A minibinder for a Megamonas transcriptional regulator, round by round

The target is the anaerobic benzoate catabolism transcriptional regulator from Megamonas, possibly one domain of it.

Target sequence: MNPTKIRSFRQQKKLTQEQLALGAEINPVFLGHLERNLKSPTITTLEKITRALGITMSELFLDVPNNDSEIEVRQASIQHINYLLKDLSNEELDKITGILKEIIDWKKM

Starting binder sequence: SGLFQVKVLILIILIKVSMEKGNADRKTRRLLRRAERIYKKAEKDENDKKAKKEFEKLQNEAGKALGIGYFIKRIKAL

Computed backbone of the complex, before any changes:
């Protein structure tokens, strides 16, 4: 069972699961399940946890702790992008999509 | 709530694509490191005025150094 980045940051900060759960205002049993990949956290849950850990969402997803595999880095990047885009308007998303398509086309040239 | 962060992320992507298409020289790597520092600041405070000022300077420098002025104008229009 691979530990999650949540467990790694928690241990780095010298917090028990109970201490982190208290600070994040979540159930300690639920935190234990998250750390063992037995349950998927919502974005809201991750925001509570990162705030309690004193780290950013980027540090959780995009900042490379230690030995992430290429697949894990890709998944974290996709989750981070989705998080940034979720509250943007349709107009903003259309413009961003257009720019990204042009960058991809340029990359292929 | 994430628009500034998205703008900085797009610039990071542009710089990385520029490196793939040309030589990854020292100047371009410094531009990338500056963009990454700005991104961390923006993530901590989406409304960081100093980071936004730094980003504006970086956009102009990158546009000139990498020949990506077209894309810089597109980012500014967001």
């Amino acid at each position: 069972m691979n530990p999650t980045k949540i467990r790694s940051f928690r241990q780095q900060k010298k917090l028990t699961q109970e201490q982190l759960a208290l600070g994040a205002e979540i159930n300690p049993v639920f935190l234990g399940h998250l750390e063992r990949n037995l349950k998927s956290p919502t974005i809201t849950t991750l925001e509570k946890i990162t705030r309690a850990l004193g780290i950013t969402m980027s540090e959780l997803f995009l900042d490379v702790p230690n030995n992430d595999s290429e697949i894990e880095v890709r998944q974290a990047s996709i989750q981070h992008i989705n998080y940034l885009l979720k509250d943007l308007s349709n107009e903003e998303l259309d413009k961003i999509t257009g720019i990204l398509k042009e960058i991809i086309d340029w990359k292929k040239m | 709530s994430g628009l500034f962060q998205v703008k900085v992320l797009i610039l990071i992507i542009l710089i990385k694509v520029s490196m793939e298409k040309g030589n990854a020289d020292r100047k371009t790597r410094r531009l990338l490191r500056r963009a990454e520092r700005i991104y961390k600041k923006a993530e901590k405070d989406e409304n960081d005025k100093k980071a936004k000022k730094e980003f504006e300077k970086l956009q102009n420098e990158a546009g000139k150094a990498l020949g990506i002025g077209y894309f810089i104008k597109r980012i500014k229009a967001l």

Every effect on binding reported here comes from a computed interface score rather than an experiment, and the structures are modelled too.

Round one changes two binder residues of the starting design, which serves as the first template: K21E/E43Q. The pair is predicted to make the binder bind the target worse, so the template stays. In the template, K21 on the first helix hydrogen-bonds to the backbone of the target's W106 and M109 and lies against W106 and K107; E21 only grazes K107. On the second helix, E43 contacts the target's T56 and S58, while Q43 just reaches H80. The lost contacts at both positions probably matter, but the pair cannot be separated.

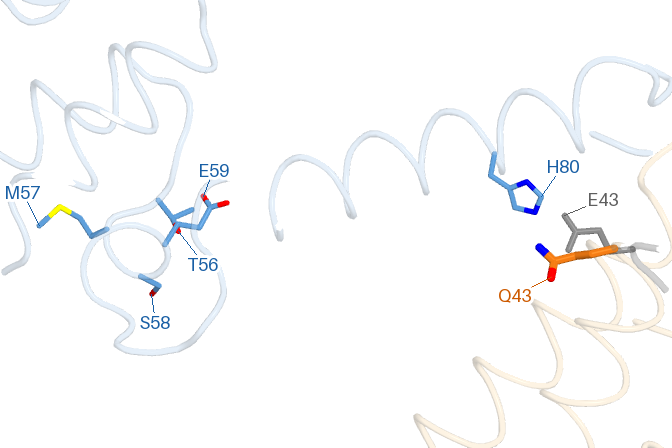
Binder change E43Q (old side chain gray, new one orange) near target residues T56, M57, S58, E59 and H80 (blue). The close-ups each come from a single predicted structure, whose polar contacts are dashed; the description keeps to bonds found in a majority of the models.

Round two tries V6F/L9R on the first helix. The predicted outcome is a large loss of binding to the target, and the template is kept. V6 sits against the target's L84 and I96; F6 spreads over I81, L85, I96 and L100. L9 hardly meets L84, whereas R9 lies on I81. The binder's Y39 also loses its hydrogen bond to the target's H80. A bulky ring at 6 or a charge set against isoleucine at 9 could be to blame.

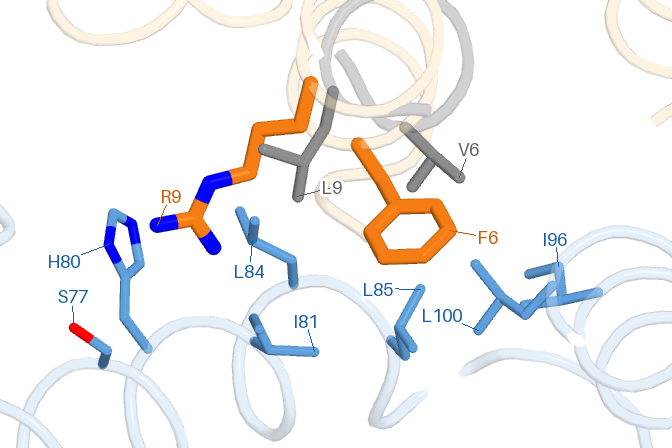
Binder changes V6F and L9R near target residues S77, H80, I81, L84, L85, I96 and L100.

Round three alters neighbors on the last helix: Y70F/F71D. Against the target, the prediction is unfavorable, and the template does not move. Y70 hydrogen-bonds to the target's E102, and F70 has no hydroxyl to do so. F71 packs against E102, I103 and W106; D71 instead brings a negative charge close to the negative E102. That repulsion is a likely contributor.

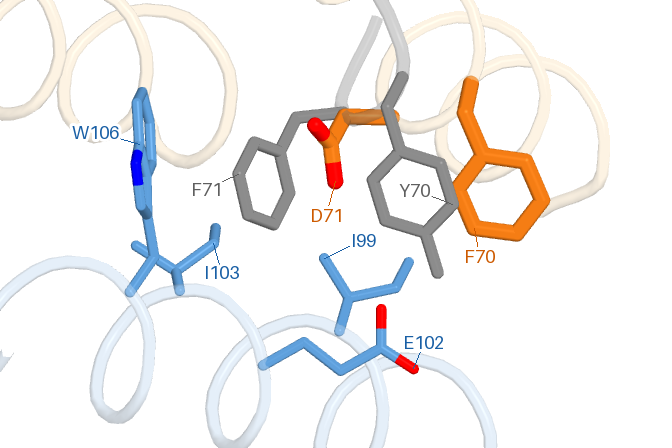
Binder changes F71D and Y70F near target residues I99, E102, I103 and W106.

Round four moves to the second helix with K40D/K44I. This variant shows better predicted binding, and it becomes the new template. K40 has no steady contact, and D40 only brushes the target's K48. K44 merely skims T56, while I44 packs on N27 and F30, and its backbone hydrogen-bonds to K39. Nearby, the binder's E43 now reaches F30 and T42. An uncharged side chain probably suits F30 better than lysine does, though D40 may share the credit.

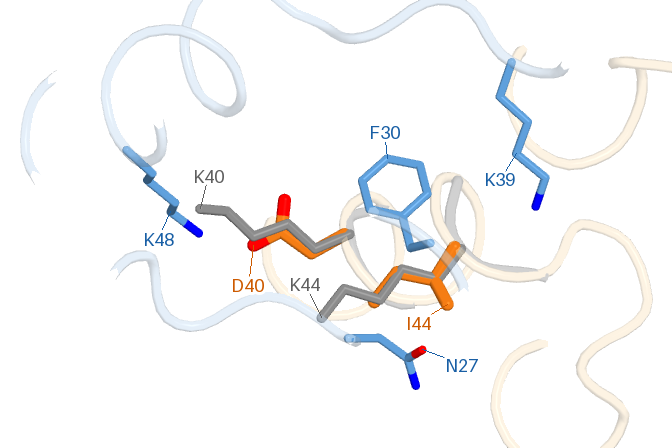
Binder changes K44I and K40D, with the old binder laid onto the new pose, near target residues N27, F30, K39 and K48.

Round five makes S1A/E43R on that template. With both in place, binding to the target is likely to be poorer, so the changes are dropped. A1 gains packing on the target's L84 and a backbone hydrogen bond to D87. E43, which in the template touches F30 and T42 and hydrogen-bonds to T42's backbone and to T45, becomes an R43 with no steady contact. The binder's I44 loses its contacts as well. The loss around 43 and 44 plausibly outweighs the gain at the chain's start.

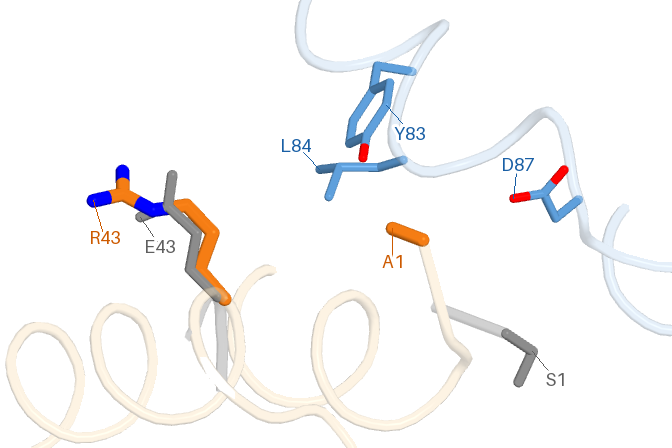
Binder changes E43R and S1A, with the old binder laid onto the new pose, near target residues Y83, L84 and D87.

Round six pairs two first-helix changes, V6I/K21H. They are predicted to make the binder bind the target no differently, and the template remains. I6 keeps V6's contacts with the target's L84 and I96 and adds L85. H21 keeps a hydrogen bond to W106's backbone and packing on W106, gives up M109 and touches K107. Both replacements preserve much of the original contact, which fits the flat result.

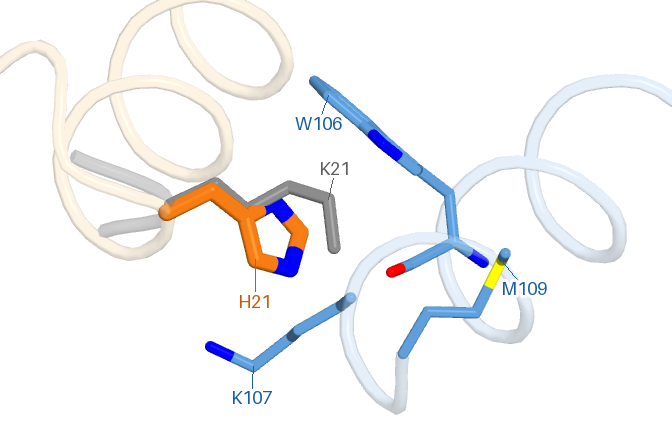
Binder change K21H near target residues W106, K107 and M109.

Round seven combines V17I on the first helix with I44K on the second. The expected outcome is a loss of binding to the target, and the template holds. I17 rests on the target's W106 and K107 just as V17 does. K44, however, has no steady contact, and E43 loses F30 and T42. The contacts point to position 44, where lysine's charge finds no partner.

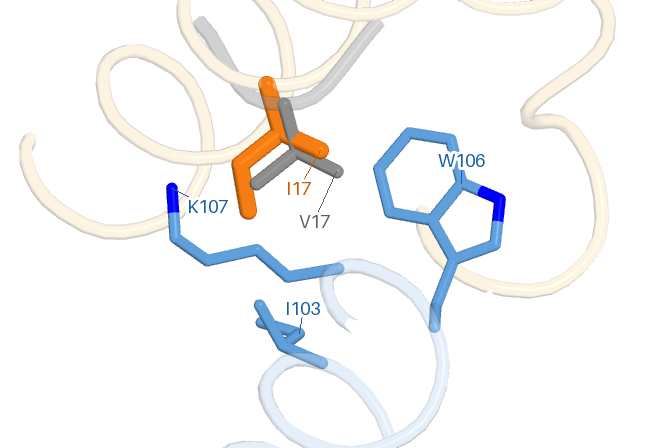
Binder change V17I near target residues I103, W106 and K107.

Round eight tests E43Q again, now with R74M on the last helix. Against the target, the pair has no predicted effect, and the template is unchanged. Q43 still packs on F30, and its backbone hydrogen-bonds to K39, but the side chain's bonds to T42 and T45 are gone. M74 keeps R74's contact with I99 and gives up the salt bridge to E102 for simple packing. Retained packing may offset the lost polar contacts.

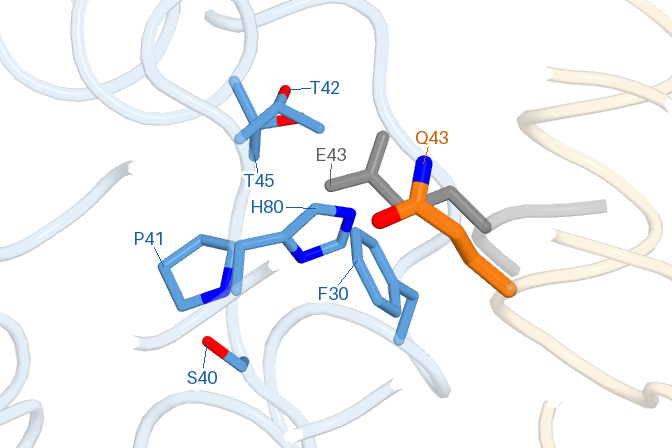
Binder change E43Q near target residues F30, S40, P41, T42, T45 and H80.

Round nine puts leucine at two positions, K21L/E43L. The variant shows poorer predicted binding, and the template is retained. L21 still packs on the target's W106 but makes no hydrogen bonds to the backbone. L43 leaves F30, T42 and T45 for H80, the whole pose shifts, and I44 loses its contacts. Leucine cannot replace the polar bonds of either side chain, a plausible cause.

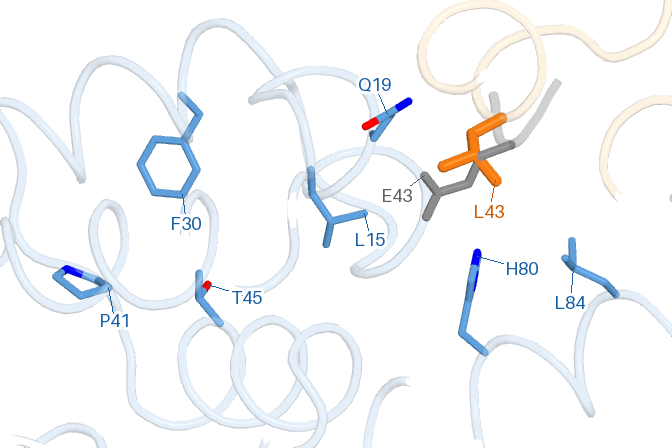
Binder change E43L near target residues L15, Q19, F30, P41, T45, H80 and L84.

Round ten tries L3M/V6P at the start of the first helix. If both are made, binding to the target is likely to be poorer, and the template stays. M3 keeps L3's contact with the target's L88 and adds E92 and I96. P6 trades I96 for L85 while keeping L84. Proline fits poorly inside a helix, a possible reason, although L3M cannot be cleared.

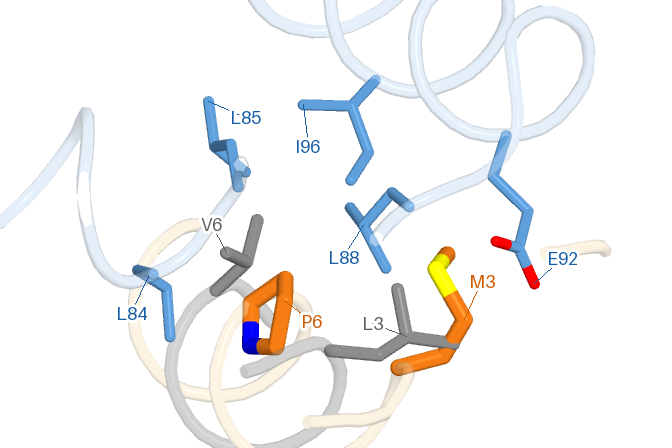
Binder changes V6P and L3M near target residues L84, L85, L88, E92 and I96.

Round eleven makes L3Y/S18M, both on the first helix. They are predicted to make the binder bind the target much worse, and the template is kept. Y3 touches L88, E92 and I96, and M18 gains packing on W106, so the local contacts actually grow. Farther away, the binder's I44 loses F30 and I68 loses W106. The larger side chains may disturb the fit elsewhere.

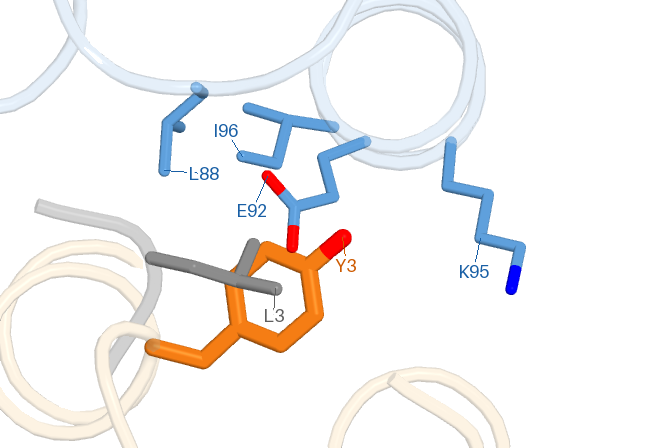
Binder change L3Y near target residues L88, E92, K95 and I96.

Round twelve takes V17T on the first helix with N60D on the third. The predicted outcome is no real change in binding to the target, and the template stands. T17 packs on W106 and K107 as V17 does, being similar in size. Position 60 has no steady contact with either residue.

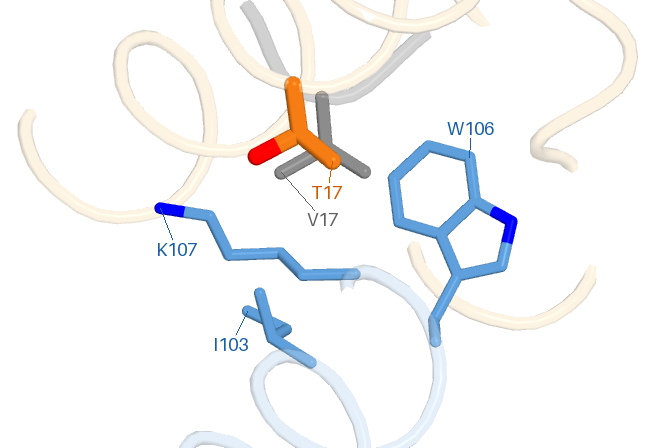
Binder change V17T near target residues I103, W106 and K107.

Round thirteen works at both ends of the chain with L3T/L78I. Against the target, no effect is predicted, and the template is not replaced. T3 swaps the target's L88 for E92. I78 keeps L78's packing on I96 and I99 but lets go of K95, which the backbone of the binder's A77 now hydrogen-bonds. Isoleucine is as greasy as leucine, which fits the retained packing.

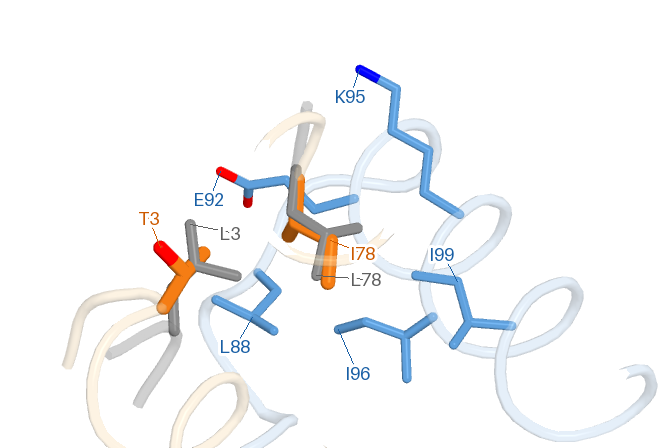
Binder changes L78I and L3T near target residues L88, E92, K95, I96 and I99.

Round fourteen returns to the same ends with L3M/L78R. This variant shows poorer predicted binding, and the template survives. M3 reaches L88, E92, K95 and I96. R78 abandons I96 and I99 and only grazes K95, another positive charge. Charge repulsion and lost greasy packing at 78 are the likelier problem, though the pair is not separated.

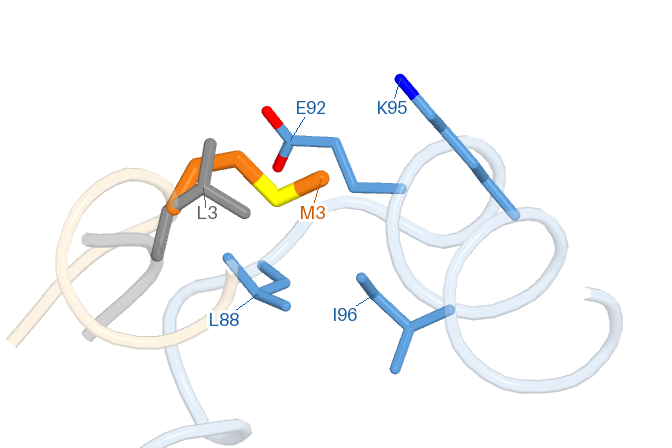
Binder change L3M near target residues L88, E92, K95 and I96.

Round fifteen combines K21F with F71L. With both made, binding to the target is likely to be much poorer, so neither is adopted. F21 packs on W106 and K107 but loses K21's hydrogen bonds to the target backbone. L71 keeps E102 and W106 and loses I103, and the binder's Y70 drops its bond to E102. Fewer polar bonds and a smaller side chain at 71 may both contribute.

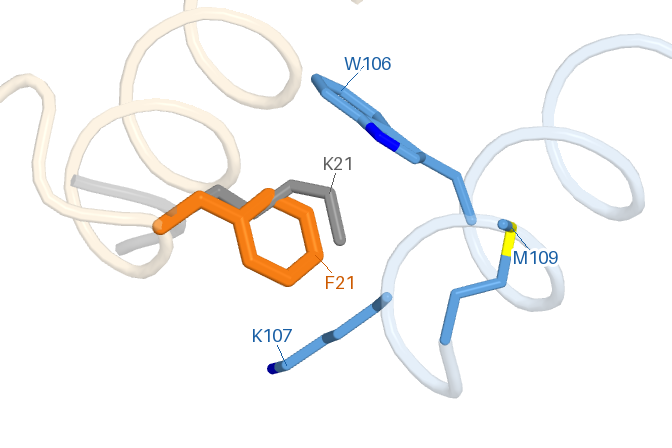
Binder change K21F near target residues W106, K107 and M109.

Round sixteen is gentler on the same positions: K21Q/F71Y. The pair is predicted to make the binder bind the target worse, and the template remains. Q21 still packs on W106 but hydrogen-bonds to the backbone of K107 instead of W106 and M109. Y71 keeps every contact of F71. The contacts do not clearly explain the loss.

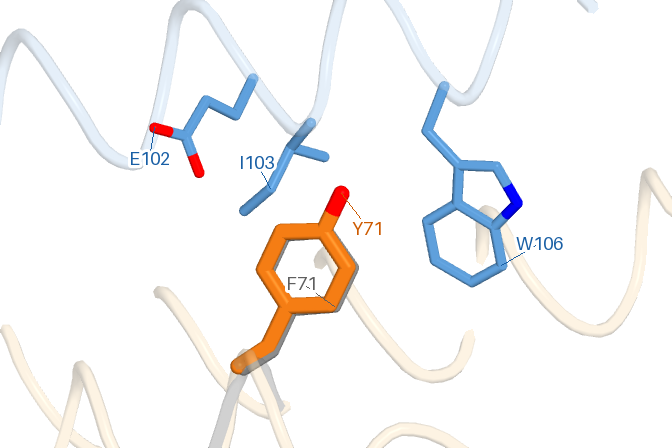
Binder change F71Y near target residues E102, I103 and W106.

Round seventeen makes I44Q on the second helix and I68L on the last. The predicted outcome is a gain in binding to the target, and this becomes the new template. Q44 packs on I26 and F30, its side chain hydrogen-bonds to the backbone of N27, and its backbone keeps the bond to K39. L68 packs on W106 as I68 does. The binder's D40 now forms a salt bridge with the target's K48. Glutamine's ability to pack and hydrogen-bond at once probably helps.

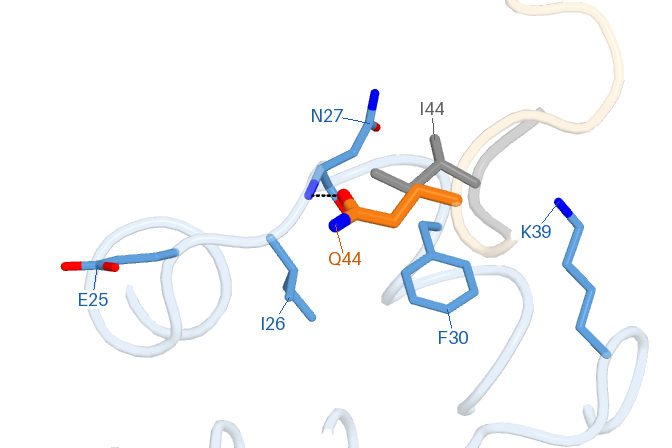
Binder change I44Q near target residues E25, I26, N27, F30 and K39.

Round eighteen applies Q44K/A65R. Against the target, the prediction is strongly unfavorable, and the template is untouched. K44 has no steady contact, D40 loses its salt bridge, and E43 loses F30 and the backbone of T42. Position 65, on the third helix, touches nothing before or after. The contacts again point to lysine at 44.

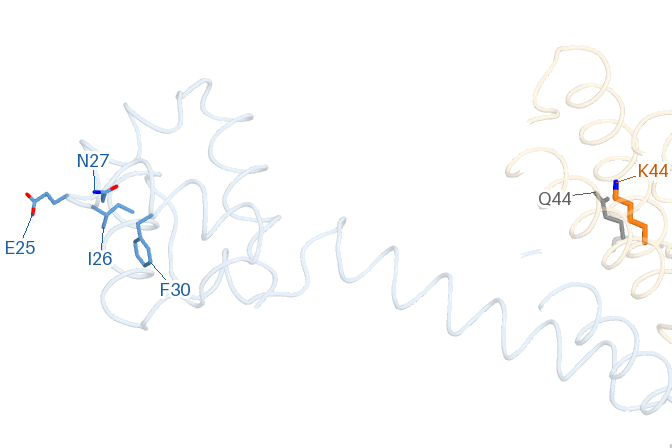
Binder change Q44K near target residues E25, I26, N27 and F30.

The best design overall is the template from round seventeen, carrying K40D, K44Q and I68L relative to the start. It is predicted to bind much better than the starting design; whether it binds at all is unknown.

Final binder sequence: SGLFQVKVLILIILIKVSMEKGNADRKTRRLLRRAERIYDKAEQDENDKKAKKEFEKLQNEAGKALGLGYFIKRIKAL

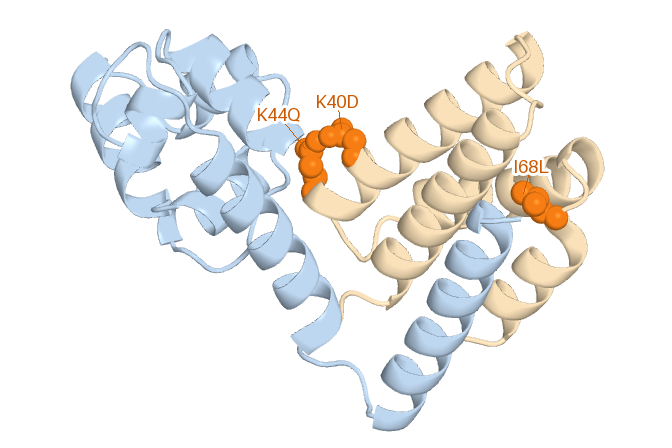
The whole final complex, target pale blue and binder pale orange, with the side chains that differ from the start as orange spheres.

What does this target want from a binder? The predictions favor an uncharged side chain at 44, beside the target's F30 and N27: isoleucine appears in one gain, glutamine in a further one, and lysine in two losses. At 43, glutamate serves best as the polar partner for T42 and T45; glutamine is tolerated once, while arginine and leucine come with losses. Aspartate at 40 can pair with K48, though it was never tested alone.

Around W106, the predictions favor a side chain at 21 that both packs and hydrogen-bonds to the target backbone. Lysine does this, histidine seems to manage, and glutamate, leucine, phenylalanine and glutamine all sit in losing pairs. Phenylalanine at 71 is best left alone, since aspartate, leucine and tyrosine each accompany a loss. Position 17 accepts threonine.

Along L84, I96 and I99, medium-sized greasy residues suit positions 6 and 78: valine or isoleucine at 6, leucine or isoleucine at 78. Avoid phenylalanine or proline at 6 and arginine at 78. Position 3 is less settled: threonine is tolerated, but methionine and tyrosine gain contacts in designs predicted to be worse. More contact is not, by itself, better binding.